User: A binder at this site has to cover exposed strands and neighbouring helices, where greasy side chains sit among charged and polar ones. How does a nanobody bury the first kind while still giving the second kind partners? The target is a PqqD family protein from Sporolactobacillus, possibly a single domain of it.

Target: METYYIRKKDRDTVEVEDEDSLMIIDTDVSTVTRLNGTGSQCWALLKERQSSESLARSLLTEQKQVTGDNELSRLSSDIQIFLDEMVHCGLIENEG

Starting nanobody: QVQLQESGGGSVQAGGSLTLSCAASGYTFSNFDMGWFRQAPGKENEGVAAISSSDGSTTYADSVKGRFTISRDNAKDTVYLRMNSLKPEDTAIYYCASWRSFDYEDLWIEYWGQGTQVTVSS

Folding the sequences together gives this model.
């Protein structure tokens, strides 16, 4: 069973671009989450329902990389851990 | 919700000492590297000290080596910055930061606190 994720729609956050990164400001607690280029690309795609594999495929396609199953699998694994942290910190939610 | 809450800032005379604390909550603190950054008036944000989540290794800006010590307590989800022999040049807002990088080098997440003011008088 593949788990899917999406941005929480009811969070009170402000987004600010800062050079090659994205700042997500939680107005309730004044904590700032900063994502780098790849993390911000994941964040943008998470406006719609995504899995770790769908994110990995989208990122590799955007980078125009010819990849084998090993490269996709490694990126998917890293993205899965990243998604787990984003759920933990309250920026996204899963459908599970 | 993620919270990084700095404390311990204040005013001190040159040559004095301060210890900053940063209490973390709402995420898996032990998996994240921790560090301190500062921004003086009219200057860019600069890294001060960092401590690794994996082996506890530390790094320091040249300007603070030998004077500042970073440490972490994973049982209390807290990072500390002990600042000795303070100089007026150390006057800045000090920010606690927490980050995690992955095997895919372009994938990174950082959390930042609101900052605490440190003022060093001559």
């Amino acid at each position: 069973m593949e788990t899917y994720y999406i941005r929480k729609k009811d969070r009170d956050t402000v987004e600010v671009e800062d050079e090659d990164s994205l700042m997500i400001i939680d107005t309730d607690v004044s904590t700032v989450t900063r994502l780098n280029g790849t993390g911000s690309q994941c964040w943008a795609l998470l406006k719609e329902r995504q899995s770790s594999e769908s994110l990995a495929r989208s990122l590799l396609t955007e980078q125009k990389q010819v990849t084998g199953d090993n490269e996709l699998s490694r990126l998917s694994s890293d993205i899965q851990i990243f998604l787990d942290e984003m759920v933990h910190c309250g920026l996204i939610e899963n459908e599970g | 919700q993620v919270q990084l809450q700095e404390s311990g800032g204040g005013s001190v005379q040159a040559g004095g000492s301060l210890t900053l604390s940063c209490a973390a909550s709402g995420y898996t603190f032990s998996n994240f590297d921790m560090g301190w950054f500062r921004q003086a008036p009219g200057k860019e944000n600069e890294g001060v000290a960092a401590i690794s989540s994996s082996d506890g290794s530390t790094t320091y800006a040249d300007s603070v080596k030998g004077r500042f010590t970073i440490s972490r307590d994973n049982a209390k989800d807290t990072v500390y910055l002990r600042m000795n022999s303070l100089k007026p040049e150390d006057t800045a807002i000090y920010y606690c930061a927490s980050w995690r990088s992955f095997d895919y080098e372009d994938l990174w997440i950082e959390y930042w606190g609101q900052g605490t003011q440190v003022t060093v008088s001559s």

Model: Nothing here is measured in a lab: the structures are predicted, and each effect is judged by how a model rates the interface. Numbering runs sequentially along each chain, not by an antibody scheme.

The nanobody mainly uses CDR3, which runs from the target's helices around D78 and F82 to its strand around R34. CDR1 lies near target E85 and H88. Each mutant is compared with the reference, the best design so far, which is initially the starting nanobody.

User: What does F102I do in CDR3?

Model: This mutant is expected to be a weaker binder. The phenylalanine rests against target D78, I81 and F82. Isoleucine may cover that helical surface less well, but the mutant has no reliable predicted pose to check this against.

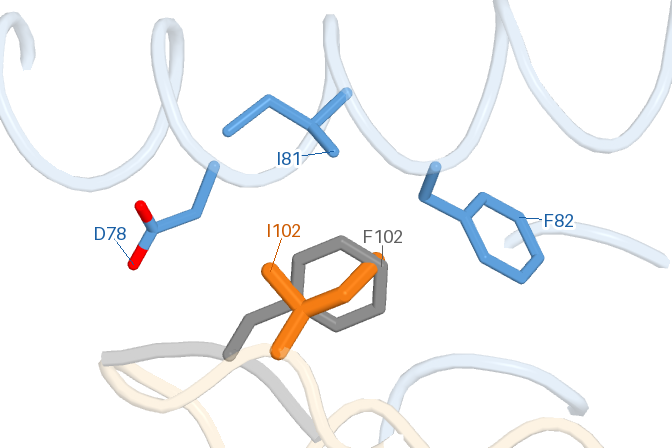
F102I beside target D78, I81 and F82, with the old side chain gray, the new one orange and target residues blue. Only one of the repeated predictions is pictured each time, with dashes for its possible hydrogen bonds; the text goes by what most predictions agree on, which may be fewer bonds.

User: And T28H, in CDR1?

Model: The modelled interface is essentially unchanged. Threonine hydrogen bonds to target H88, whereas histidine bonds to E85 and leans on both residues. The exchange appears roughly even, and T28 stays.

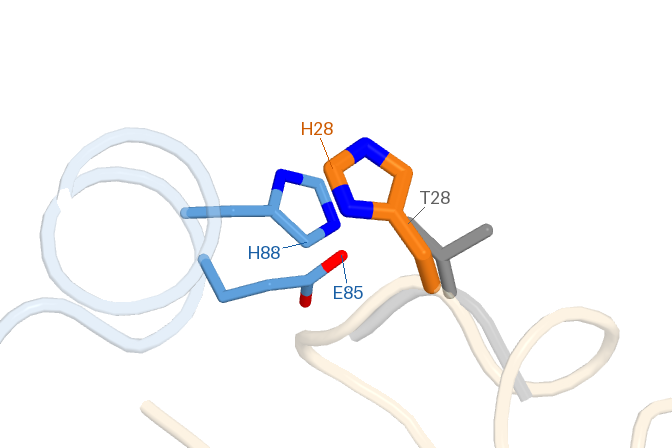
T28H with target E85 and H88.

User: What about D106S in CDR3?

Model: The modelled interface deteriorates. The aspartate sits at target N36 and T38, where a loop enters a helix, in hydrogen bonds involving the backbone. A carboxylate often suits the start of a helix, though the serine mutant's placement is too uncertain to show what is lost.

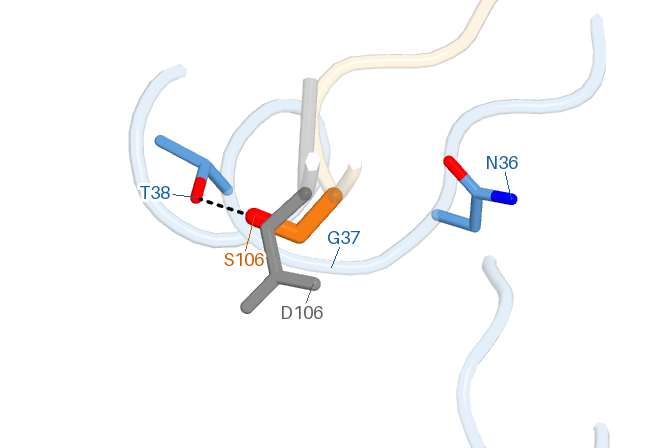
D106S with target N36, G37 and T38.

User: How does Y111H, near the end of CDR3, fare?

Model: It is expected to be a much stronger binder and becomes the reference. Tyrosine lies against target T33 and C89. Histidine gives up C89 but adds a hydrogen bond to T33, suggesting that a smaller polar ring suits this strand. Binder T28 and I109 also gain contact with target E85, so the benefit may extend beyond one position.

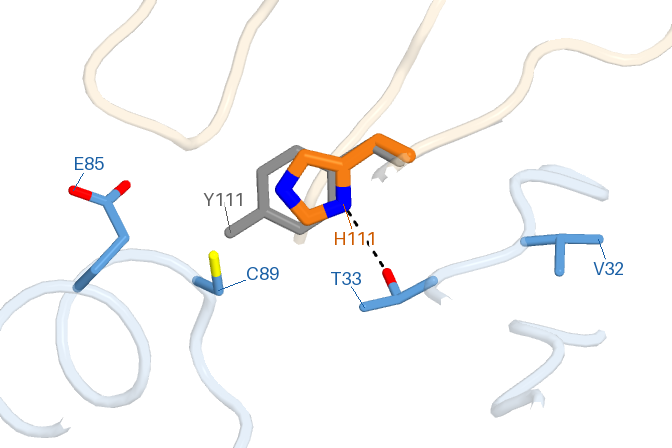
Y111H with target V32, T33, E85 and C89.

User: Suppose F102V and Y104T are made together in CDR3.

Model: The modelled interface deteriorates sharply. Valine touches target D78 and I81 but loses F82. The tyrosine reaches target T38, L75 and D78 and hydrogen bonds to Q63, while threonine only touches D78. Shrinking both rings probably uncovers the helices, though neither mutation can be blamed individually.

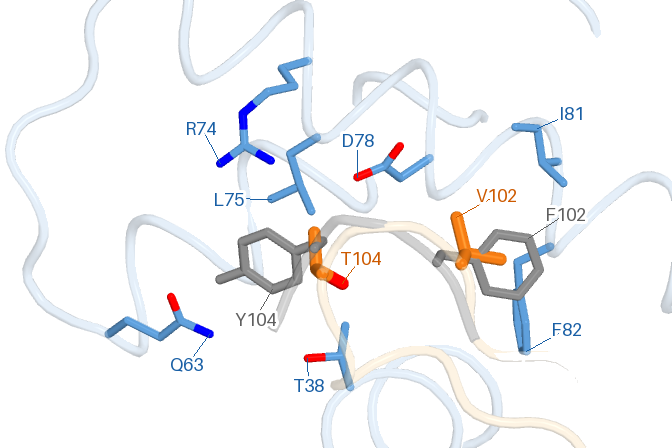
F102V and Y104T with target T38, Q63, L75, D78, I81 and F82.

User: What happens with W108G plus I109L, in the same loop?

Model: Predicted binding stays about level, so neither is kept. Glycine largely gives up tryptophan's contacts with target R34 and N36. Leucine shifts from target L35 and F82 toward M86 while keeping E85. The large indole seems dispensable, although the mutations could be offsetting each other.

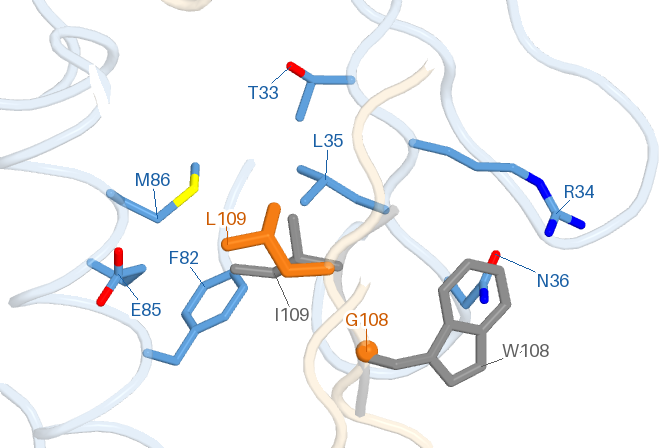
W108G and I109L with target R34, L35, N36, F82, E85 and M86.

User: And E110L, also in CDR3?

Model: A much weaker binder is expected. Leucine preserves the backbone pairing with target R34 and still lies against it, but cannot form glutamate's salt bridge. Some binder contacts with target E85 also disappear. The likeliest reading is that the arginine needs an opposite charge.

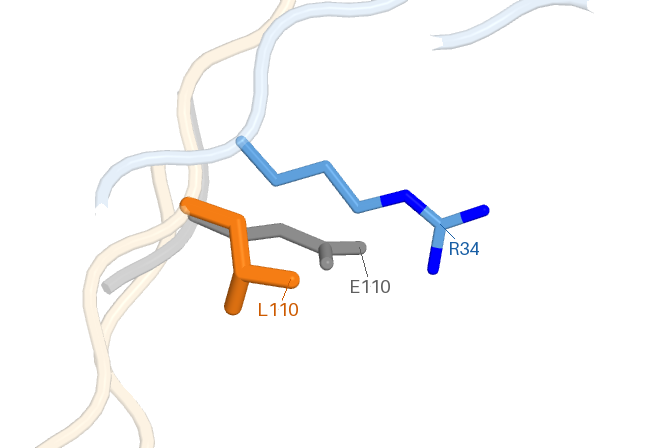
E110L with target R34.

User: What does W108S do by itself?

Model: The modelled interface improves, and this becomes the reference. Tryptophan lies across target R34 and N36. Serine sheds that packing, keeps a backbone hydrogen bond with N36 and adds one through its hydroxyl. A small polar group plausibly fits this polar loop better.

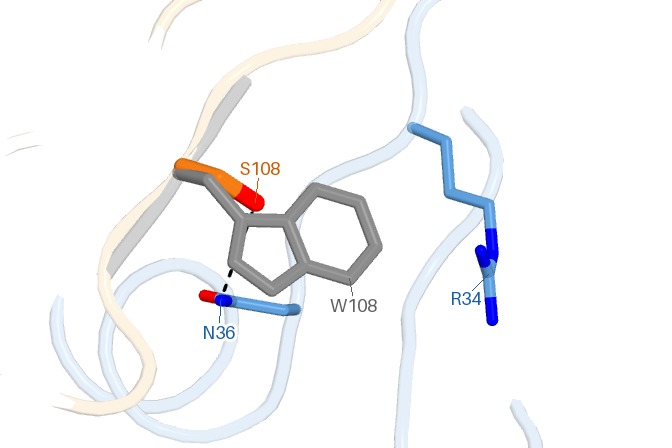
W108S with target R34 and N36.

User: How does F102I behave in this background?

Model: It is again expected to be a weaker binder. Isoleucine touches the same target residues as phenylalanine, D78, I81 and F82. However, binder D103 loses its backbone hydrogen bond with target D78, and binder Y104 its bond to target Q63. The ring may help position the neighbouring stretch of loop.

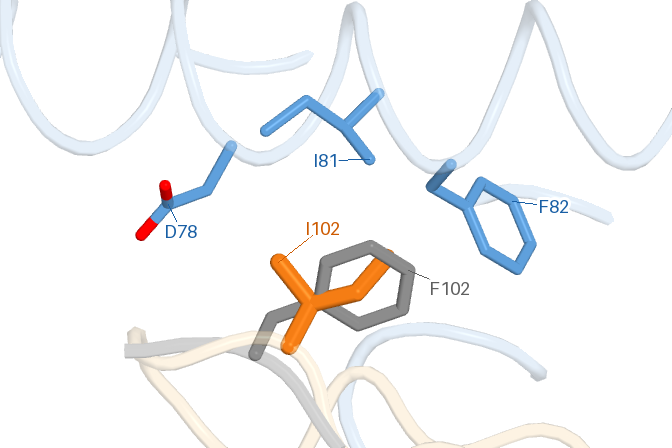
F102I with target D78, I81 and F82.

User: What about L107Q, in the middle of CDR3?

Model: The modelled interface deteriorates. Leucine nestles among target T38, D78 and F82. Glutamine gains a hydrogen bond to T38 but loses D78, as do binder F102 and D103. The new bond apparently does not repay putting an amide beside the target's phenylalanine.

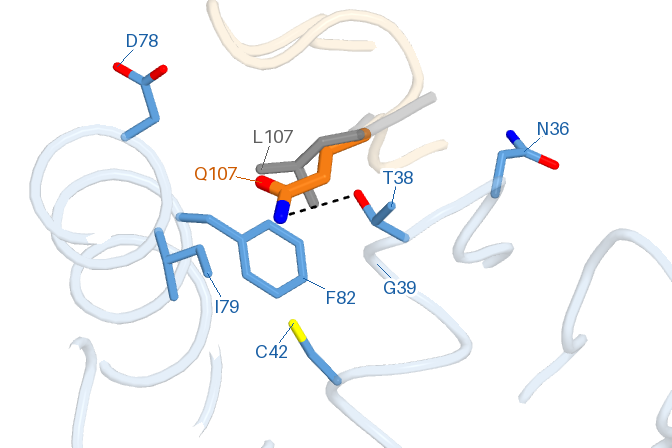
L107Q with target T38, G39, D78, I79 and F82.

User: Does Y27F in CDR1 change anything?

Model: The modelled interface holds about steady, and the mutation is not adopted. Either ring only grazes target E85, H88 and C89, so the hydroxyl seems to matter little. The salt bridge from binder E110 to target R34 also drops out without an evident penalty, a caution against leaning on any single modelled contact.

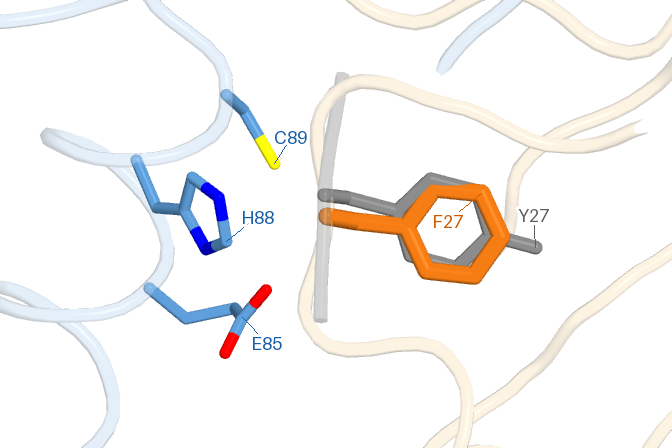
Y27F with target E85, H88 and C89.

User: And L107I?

Model: This mutant is expected to be a weaker binder. Isoleucine keeps target T38 and F82 but misses D78, and binder Y104 loses its bond to target Q63. Since the isomers are similarly greasy, leucine's shape probably matters as well.

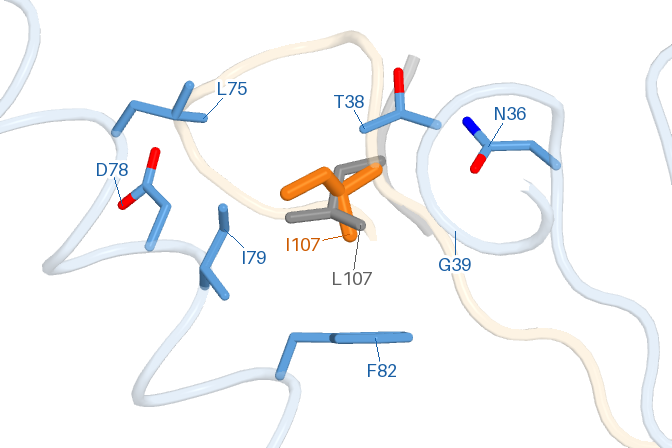
L107I with target T38, D78, I79 and F82.

User: What comes of S108T with E110M?

Model: The modelled interface deteriorates greatly. Threonine loses serine's hydrogen bonding to target N36. Methionine keeps the backbone pairing with target R34 but neither the packing nor the salt bridge. That echoes E110L, although S108T may share the responsibility.

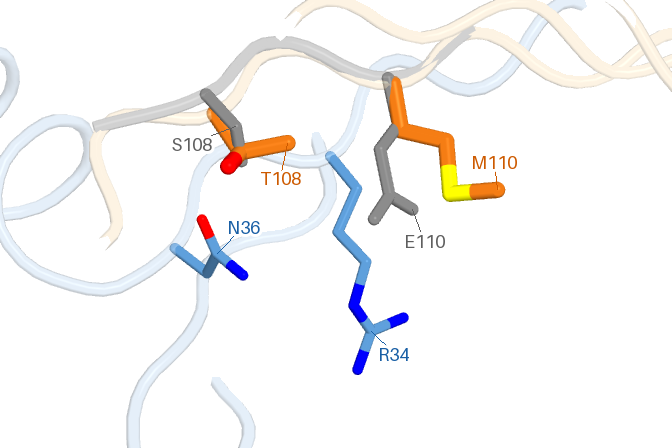
S108T and E110M with target R34 and N36.

User: How about T28H together with E105V in CDR3?

Model: The pair is expected to give a stronger binder, and both enter the reference. Histidine retains threonine's hydrogen bonding to target E85 and adds packing against E85 and H88. Glutamate 105 hardly reaches the target, whereas valine settles against its L75 and D78, with a backbone hydrogen bond to D78. Binder Y104 shifts from target Q63 and L75 toward R74.

Removing an acid near D78 and covering a leucine both make chemical sense. Still, T28H was neutral only in an earlier background, so the credit stays with the pair.

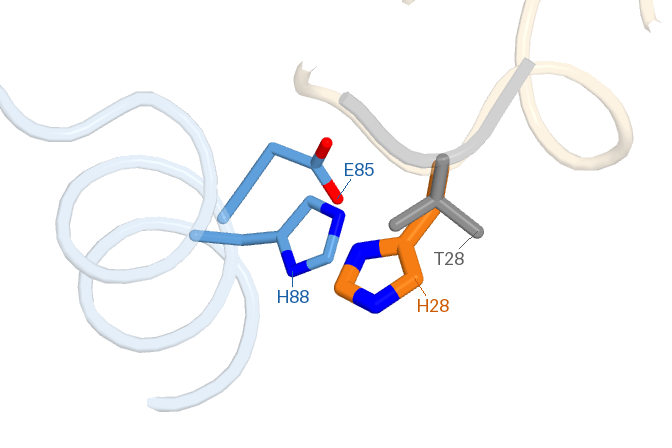
T28H with target E85 and H88.

User: What does D103Q do in CDR3?

Model: There is no appreciable change in the modelled interface, and D103 stays. Both residues make a backbone hydrogen bond with target D78, which suggests that the side chain matters little here.

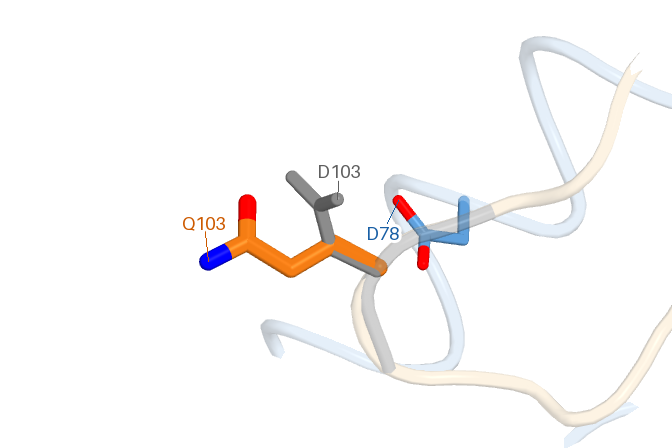
D103Q with target D78.

User: And D106T?

Model: It is expected to be a far weaker binder. Threonine keeps the backbone hydrogen bond with target T38 but loses the one with N36. Together with D106S, this suggests that a hydroxyl cannot replace the carboxylate at the start of this helix.

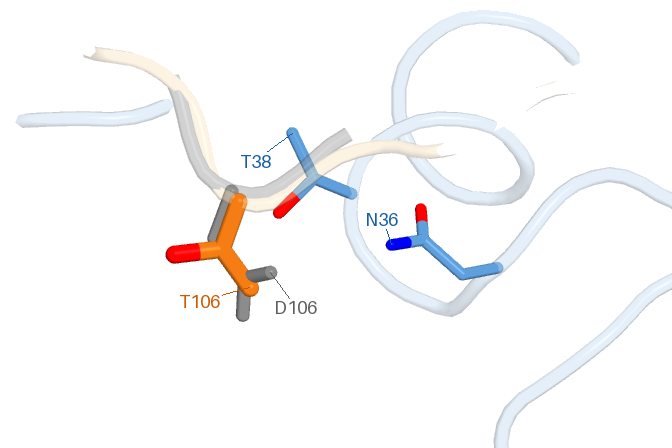
D106T with target N36 and T38.

User: What about H28E with S108Y?

Model: The modelled interface deteriorates severely. Glutamate loses histidine's bonding and packing at target E85 and H88, possibly through repulsion by E85. Tyrosine keeps serine's backbone bonding with target N36 and adds packing there. The visible losses point toward H28E, but its effect is not isolated.

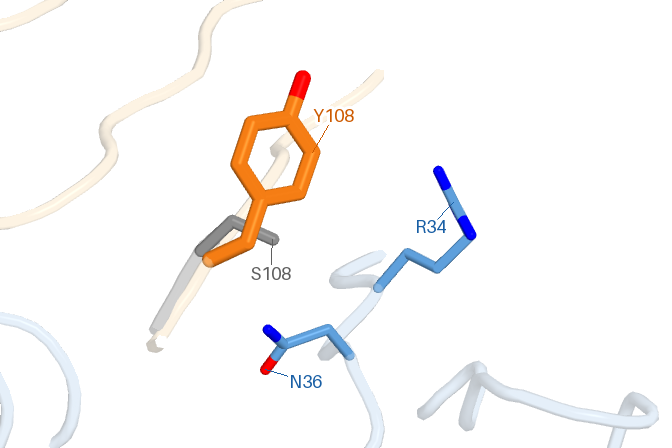
S108Y with target R34 and N36.

User: And D103Q combined with I109L?

Model: Expected binding is about the same, so the reference stands. Glutamine again preserves the backbone bond with target D78. Leucine keeps target L35 but loses F82 and E85, and the contacts do not explain why that costs so little.

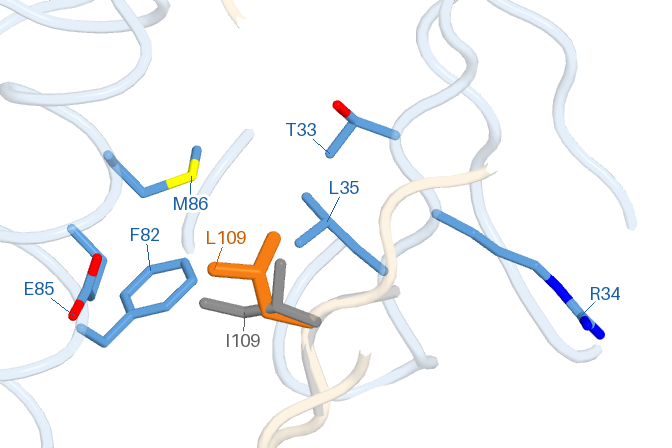
I109L with target R34, L35, F82, E85 and M86.

User: Which design comes out best overall?

Model: The one carrying T28H, E105V, W108S and Y111H. It is expected to be a much stronger binder than the start, and its interface is confidently predicted.

Final nanobody: QVQLQESGGGSVQAGGSLTLSCAASGYHFSNFDMGWFRQAPGKENEGVAAISSSDGSTTYADSVKGRFTISRDNAKDTVYLRMNSLKPEDTAIYYCASWRSFDYVDLSIEHWGQGTQVTVSS

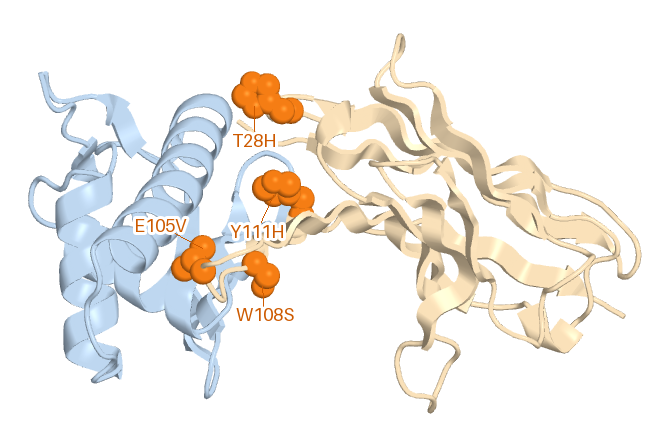
The final complex, with the target pale blue, the binder pale orange and side chains that differ from the start as orange spheres.

User: So what does this target want from a binder?

Model: Along the target's strand, the predictions favor backbone pairing from binder positions 110 and 112, with glutamate at 110 facing target R34 and histidine at 111 bonding to target T33. At the target's N36 and T38, they favor aspartate at binder 106 and a small polar serine at 108.

Over the target's helices around L75, I81 and F82, they favor well-shaped nonpolar cover: phenylalanine at 102 and leucine at 107, supported by tyrosine at 104 and an aliphatic residue at 109. Valine at 105 and histidine at 28 are favored as a pair. Target E85 is met by that histidine and by a salt bridge from binder R100, which is never varied. Binder positions 27, 103 and 109 tolerate the modest changes tried.

The predictions argue against removing the acid at 106 or 110, replacing the ring at 102 with a branched side chain, and making 107 polar or branched close to the backbone. Less certainly, they also disfavor placing an acid at 28, beside the target's E85.